A surface that combines exposed strand backbone with greasy side chains poses a double problem: a binder must supply hydrogen bonds to replace the water it displaces, while fitting closely against nonpolar groups. The site on this universal stress protein from Pseudomonadota was of that kind, with a hydrophobic strand, a neighboring helix and charged residues nearby.

The target sequence was: MFKTILVPTDGSERSDKAIATAVDYAKNSGARLIGITVAEPYPFSPLAESSMAIDPALYEENVKTLAQQHIKKITDAATAAGVPCQTEIVMSFNPDEEIIKAAQLHACDAIFMASHGRSGLSRIFLGSKTQKVLTHSTIPVLVLR

The starting design, a 69-residue minibinder, was: MVEVRFEEDGDFYYIYFKVKGLEFRIQFSPDNNFIAVLDAAYLFIDRLAGINDDVRKFFKELREYLESQ

Folding the sequences together gives this model.
Amino acid sequence: MFKTILVPTDGSERSDKAIATAVDYAKNSGARLIGITVAEPYPFSPLAESSMAIDPALYEENVKTLAQQHIKKITDAATAAGVPCQTEIVMSFNPDEEIIKAAQLHACDAIFMASHGRSGLSRIFLGSKTQKVLTHSTIPVLVLR
Amino acid sequence: MVEVRFEEDGDFYYIYFKVKGLEFRIQFSPDNNFIAVLDAAYLFIDRLAGINDDVRKFFKELREYLESQ
Repeated sequence: MFKTILVPTDGSERSDKAIATAVDYAKNSGARLIGITVAEPYPFSPLAESSMAIDPALYEENVKTLAQQHIKKITDAATAAGVPCQTEIVMSFNPDEEIIKAAQLHACDAIFMASHGRSGLSRIFLGSKTQKVLTHSTIPVLVLR
Repeated sequence: MVEVRFEEDGDFYYIYFKVKGLEFRIQFSPDNNFIAVLDAAYLFIDRLAGINDDVRKFFKELREYLESQ
């Protein structure tokens, strides 16, 4: 049985189903959960887009608030089920790399995620070589549609 | 109705199952712990719909196949 499960979320209804699936598994198996959301850093160049730029401080405050709401869904569901859970918010343009790094950092032996999200979640499966390089081996991935 | 199938494609194994309108795909590799993968799939099917003889036979045969690899 899996012992430590990484659960990426982008706040979508599909990722909510993946959270519910992971919590249900962990409740019946005794696994712990690692929740992660990857938020996009301020995307505008100071030099190239100054006339169209959004205030960086306002952008980052909004992104952090939204990421906290997304990750709260995982902690609330885990707490309600009595499932141990840690959470992580990461700022990166490379969500697939951060998800793999988090799985390695926390010694996750599975990833439970939703398919077809607009975030970088769907890109985890594009690069078996990337996963192998970062973790020495592939990690089983359960995808809920 | 429970639908379950197994595929090999490139470097990966896949288990697909559909139960109660939910669709699952598990991607894993030959160097993964396939017992944990099979147990997870079996657990979800059992909790959502229960195990019928076809599902039981599928996982028994798949386990035997994977053990022979």

All structures and binding outcomes here were computed, with no affinity measurements behind them.

In the starting model, the binder's third strand paired with the target, its Glu23, Arg25 and Gln27 making backbone hydrogen bonds to target Arg145, Val143 and Val141, respectively. The intervening binder residues, Phe24, Ile26 and Phe28, rested on target Leu144, Leu142 and Pro140. The binder's first helix covered the target's N-terminus and the helical face around target Tyr25. Each mutant was made from the best design so far, initially this one.

Binder Ser29 to Gly versus the starting design gave a large predicted advantage to the starting design. The serine, in a loop after the third strand, had hydrogen-bonded to target Thr138, and the mutant could not be placed reliably on the target. Glycine removes the hydroxyl but also loosens the backbone, so the cost may have come from a more flexible loop.

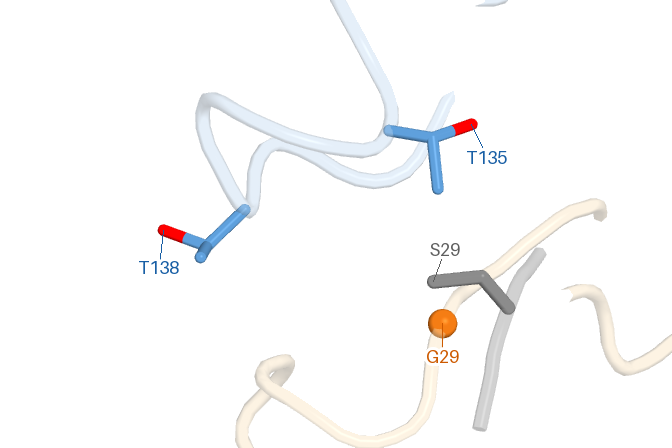
Binder Ser29 to Gly near target Thr135 and Thr138, with the old side chain in gray, the new residue in orange and target residues in blue. The close-ups each come from a single predicted structure, whose polar contacts are dashed; the discussion ignores those that don't recur across predictions.

When binder Phe24 was changed to Gln, predicted binding stayed put. Both side chains lay against target Leu144, suggesting that glutamine's methylene groups could partly stand in for the ring. Elsewhere, the binder gained contacts with target Leu126 and Leu134 and lost some with Thr138, including the hydrogen bond from binder Ser29. Phe24 was kept.

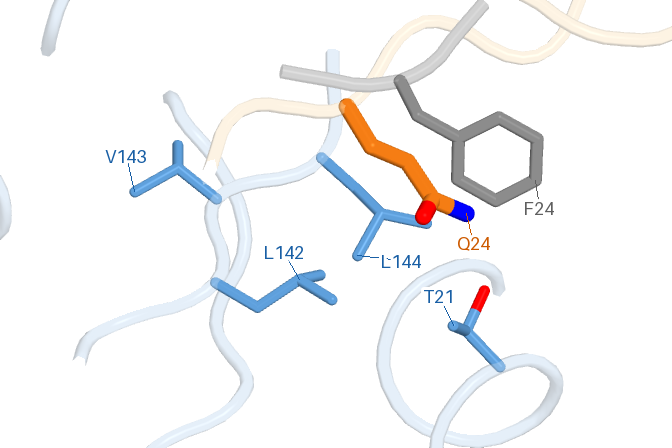
Binder Phe24 to Gln, with target Thr21, Leu142, Val143 and Leu144.

With Glu23 to Trp engineered into the binder, the target was predicted to find it a far looser partner. Besides pairing through its backbone, the glutamate had lain against target Arg145 and formed a salt bridge with it. No dependable bound arrangement emerged for the mutant. Losing the negative charge was a likely cause, perhaps compounded by the bulk of the indole.

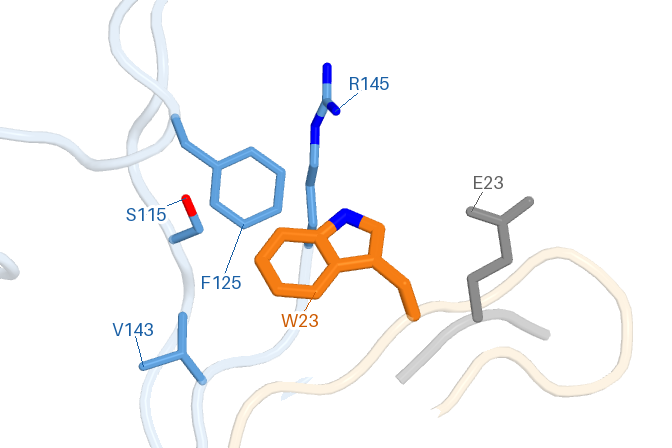
Binder Glu23 to Trp, with target Ser115, Phe125, Val143 and Arg145.

The binder mutant Glu23 to Gln showed decreased computed affinity relative to the starting design. It too lacked a trustworthy placement. Glutamine is nearly the same size as glutamate and offers the same backbone, but cannot form a salt bridge with target Arg145. This comparison therefore pointed more directly to charge as the property that mattered.

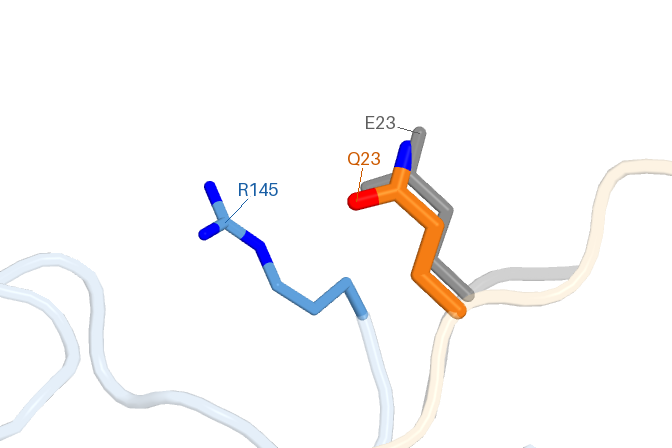
Binder Glu23 to Gln beside target Arg145.

The affinity of the binder's Arg25 to Val mutant was predicted to rise far above that of the starting design. Valine kept the backbone hydrogen bond to target Val143, though in this model it lacked arginine's packing against that residue. Binder Asp9 gained a salt bridge with target Arg123, and binder Gln27 a hydrogen bond to the backbone of target Leu134, while binder Phe12 and Ser29 let go of target Thr138. Valine's preference for strands may have steadied the pairing, and removing a positive charge may have eased the approach of target Arg123. This mutant became the best design so far.

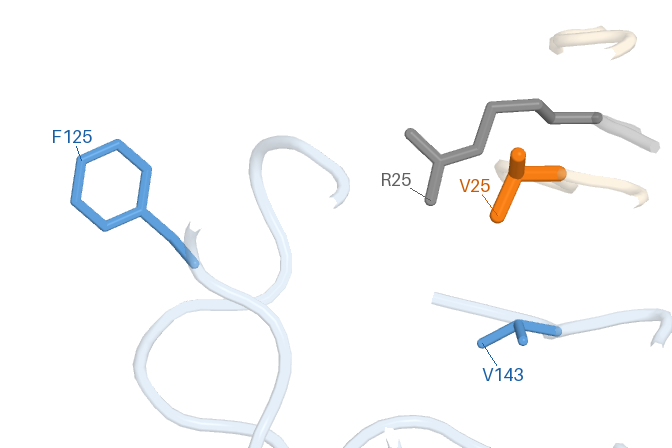
Binder Arg25 to Val, with target Phe125 and Val143.

Setting binder Ile26 to Val against the best design so far, the prediction favored isoleucine by a wide margin. The shorter strand residue still touched target Leu142, but binder Gln27 lost its hold on target Leu134, and binder Asn32 parted from target Ile139. A single carbon may have helped to seat the strand, with consequences for its neighbors.

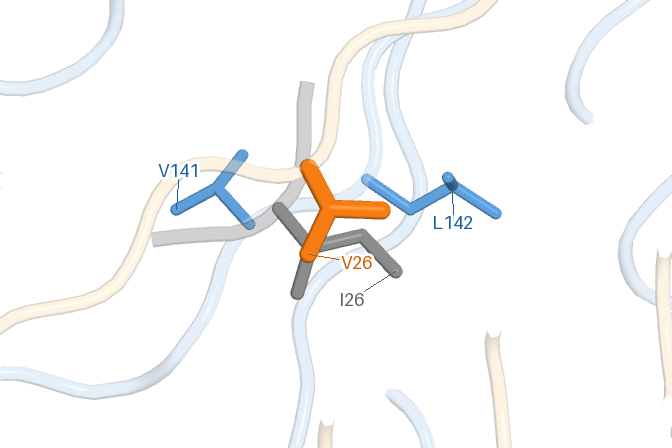
Binder Ile26 to Val, with target Val141 and Leu142.

Changing binder Val37 to Ile sent predicted binding sharply down. Either residue at this helix position met target Phe2 and Pro140, but the mutant lost packing between binder Asn32 and target Ile139, and between binder Arg47 and target Asp24. Valine plausibly filled the available space already, so that an added carbon disturbed the fit of the helix.

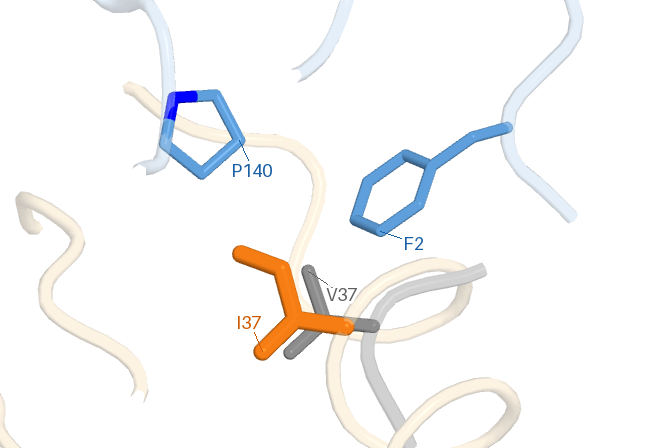
Binder Val37 to Ile, with target Phe2 and Pro140.

Once Ala36 to Arg was built into the binder's first helix, the target was expected to find it a much looser partner. Alanine had sat against target Met1 and Phe2. Arginine kept the Phe2 contact and formed a salt bridge with target Asp109, but the binder shifted, giving up contacts with target Met1, Arg123 and Leu134. The new charge pair apparently could not repay the loss of the close fit that a small side chain allowed.

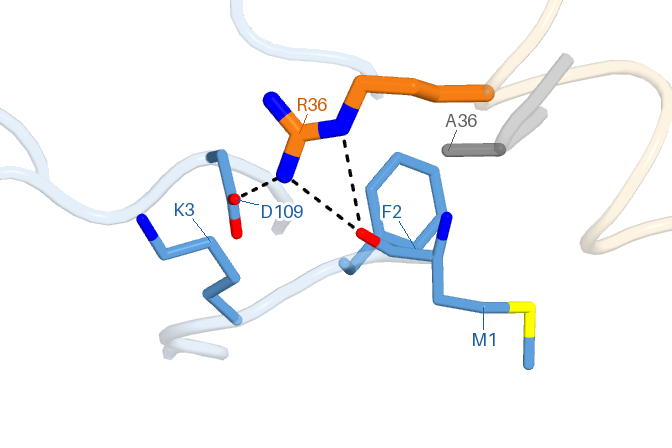
Binder Ala36 to Arg, with target Met1, Phe2, Lys3 and Asp109.

For the binder mutant Ser29 to Lys, modelled affinity increased relative to the best design so far. In the Val25 background, serine had no lasting contact with the target, whereas lysine lay against target Thr138. Packing was lost between binder Asp9 and target Arg123, and between binder Leu22 and target Leu144. Lysine's long side chain may have given the loop useful reach without the flexibility that glycine brought to its backbone. Lys29 was carried forward with Val25.

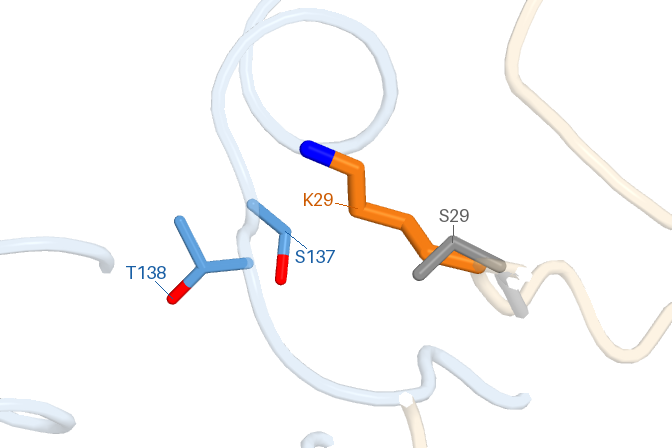
Binder Ser29 to Lys, with target Ser137 and Thr138.

The computed affinity of the binder's Phe44 to Ile mutant rose above that of the best design so far. From the first helix, phenylalanine had reached target Thr21, Tyr25, Phe112 and Leu142. Isoleucine retained only Thr21, and binder Asn32 lost its contact with target Ile139. The contacts did not explain the gain, although a smaller side chain might have let the helix settle more comfortably. Ile44 joined Val25 and Lys29 in the best design so far.

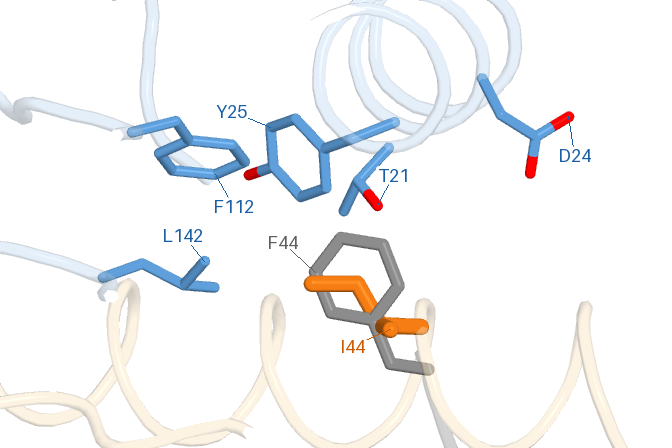
Binder Phe44 to Ile, with target Thr21, Asp24, Tyr25, Phe112 and Leu142.

Binder Phe17 to Met versus the best design so far was a predicted tie. The phenylalanine, on the second strand, only grazed target Leu142, and methionine made no persistent contact. There seemed to be little interface to lose here, and Phe17 stayed.

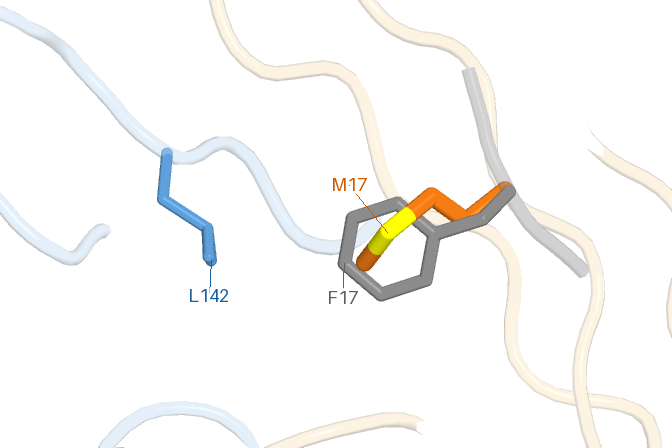
Binder Phe17 to Met near target Leu142.

When binder Ile44 was trimmed to Val, modelled binding held steady. Valine preserved the contact with target Thr21, and binder Arg47 gained packing against target Asp24. Both branched residues appeared to suit this position, although the same trimming had been costly at binder position 26. Ile44 was retained.

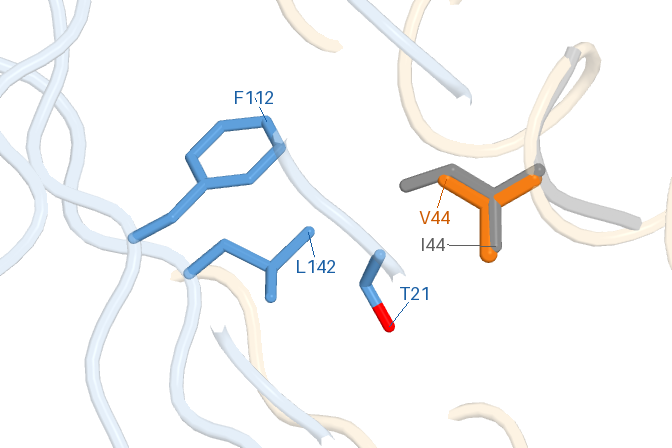
Binder Ile44 to Val, with target Thr21, Phe112 and Leu142.

Engineering Asp39 to Tyr into the binder left it, by prediction, an essentially unchanged partner for the target. Aspartate on the first helix touched target Met1, and tyrosine reached both Met1 and target Tyr25. The added aromatic contact may have been too peripheral to matter, and the substitution was not adopted.

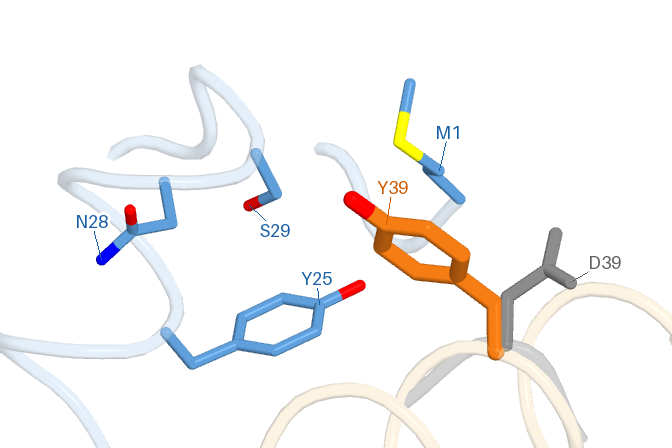
Binder Asp39 to Tyr, with target Met1, Tyr25, Asn28 and Ser29.

The binder mutant Val25 to Leu matched the best design so far in predicted affinity. Leucine maintained the backbone hydrogen bond to target Val143 but lost the packing that valine made there in this background. Binder Arg5 and Lys18 picked up contacts with target Leu121, and binder Glu23 with target Ser119. Since leucine served about as well, the earlier gain over arginine probably owed more to a smaller, uncharged side chain than to valine's particular shape. Val25 remained.

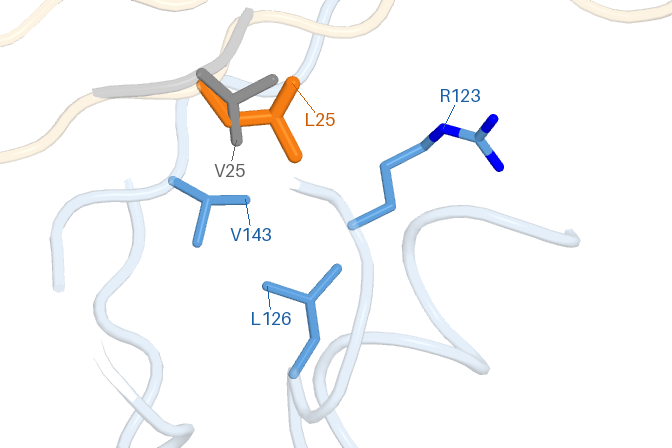
Binder Val25 to Leu, with target Arg123, Leu126 and Val143.

The affinity of the binder's Leu22 to Arg mutant was expected to stay level with the best design so far. Leucine, on the third strand, had only brushed target Lys17. Arginine made a hydrogen bond to target Thr21, while binder Phe24 lost contact with target Leu142. The gain and loss may have cancelled, and Leu22 was kept.

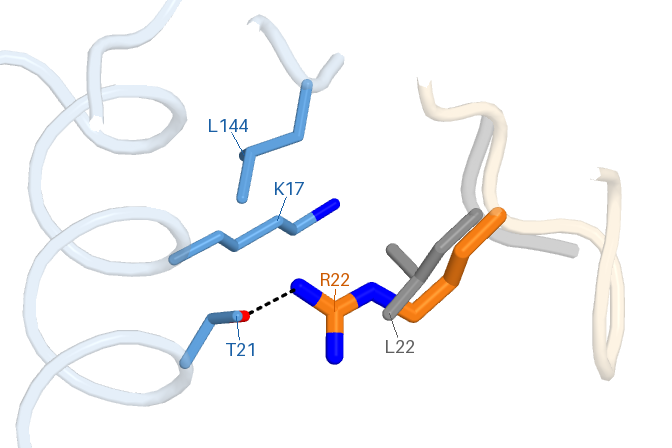
Binder Leu22 to Arg, with target Lys17, Thr21 and Leu144.

Between binder Arg47 to Asn and the best design so far, neither had a predicted advantage. Arginine had extended from the first helix to form a salt bridge with target Asp24 and lean on target Asn28, while asparagine scarcely reached either. This charge pair seemed dispensable, unlike the one at binder Glu23, perhaps because water competed well for it. Arg47 stayed in place.

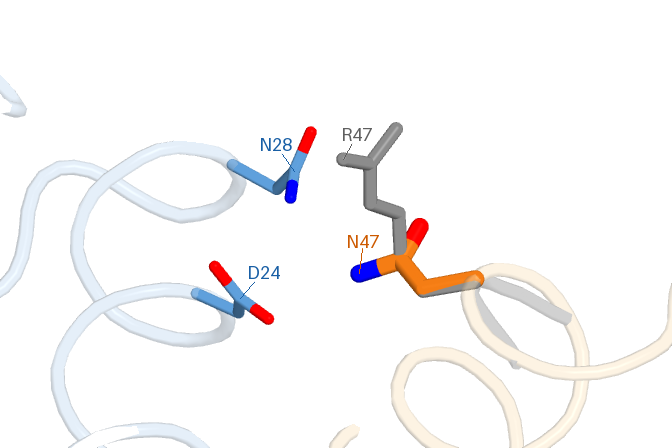
Binder Arg47 to Asn, with target Asp24 and Asn28.

On changing binder Phe12 to Met, computed binding stayed about where it was. In this background, the ring on the second strand made only glancing contact with target Leu134 and Thr135, and methionine found no steady partner. The position probably contributed little to the interface, and Phe12 was retained.

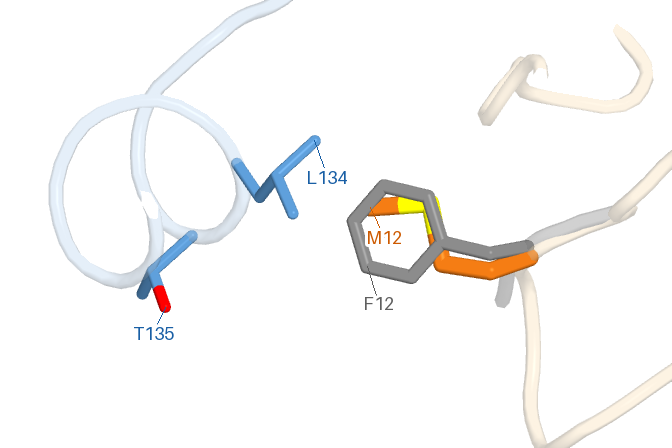
Binder Phe12 to Met, with target Leu134 and Thr135.

With Gln27 to Tyr introduced into the binder's third strand, the target was predicted to hold it about as tightly as before. Tyrosine kept the backbone pairing with target Val141 and the packing against Leu134, but exchanged the hydrogen bond to the Leu134 backbone for contact with target Val143. Binder Val25 lost its packing on that valine, while binder Phe24 reached target Thr21 and binder Lys29 hydrogen-bonded to the backbone of target Ser137. The contacts appeared to have been redistributed without net benefit, and Gln27 stayed.

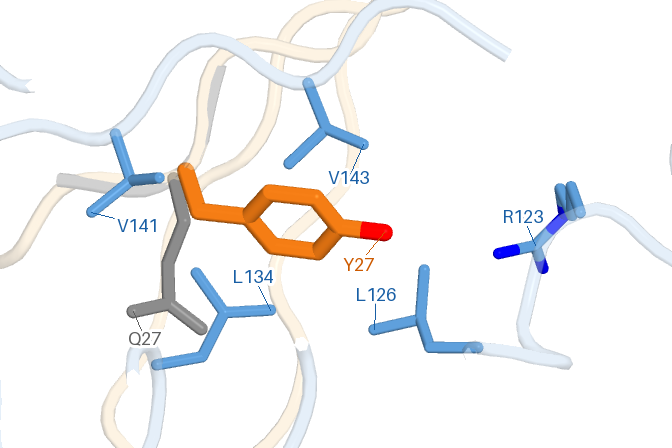
Binder Gln27 to Tyr, with target Arg123, Leu126, Leu134, Val141 and Val143.

The best design overall combined Arg25 to Val, Ser29 to Lys and Phe44 to Ile. It was predicted to bind far better than the starting design, and its interface was modelled with confidence.

Its sequence was: MVEVRFEEDGDFYYIYFKVKGLEFVIQFKPDNNFIAVLDAAYLIIDRLAGINDDVRKFFKELREYLESQ

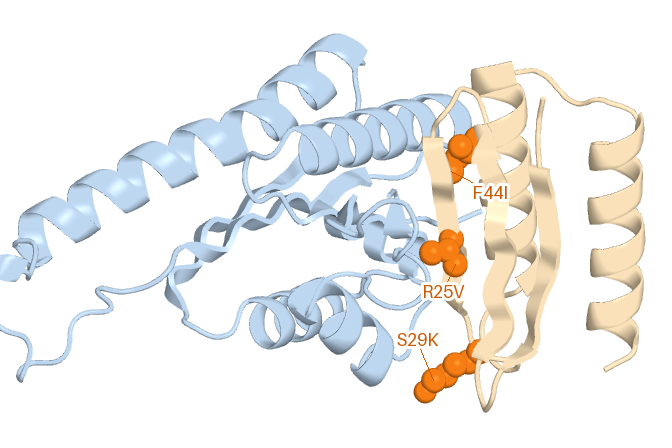
The whole final complex, with the target in pale blue, the binder in pale orange and the side chains that differ from the start as orange spheres.

Taken together, the predictions favored a binder whose strand paired through positions 23, 25 and 27 with target Arg145, Val143 and Val141. Along that binder strand they preferred negatively charged glutamate at 23, an aliphatic residue such as valine or leucine at 25, and the full bulk of isoleucine at 26 against target Leu142. Binder positions 24 and 27 each accepted glutamine or an aromatic residue, and lysine did best at loop position 29, beside target Thr138.

On the binder's helix, the predictions favored compact side chains: alanine at 36 and valine at 37 against target Phe2, and isoleucine or valine at 44 against target Thr21. The substitutions tried at binder positions 12, 17, 22, 39 and 47 made little difference. The choices to avoid, by these predictions, were loss of the charge at 23, arginine at 25, a shorter side chain at 26, glycine at 29, and extra bulk at 36, 37 or 44, even where the larger residue offered additional contacts.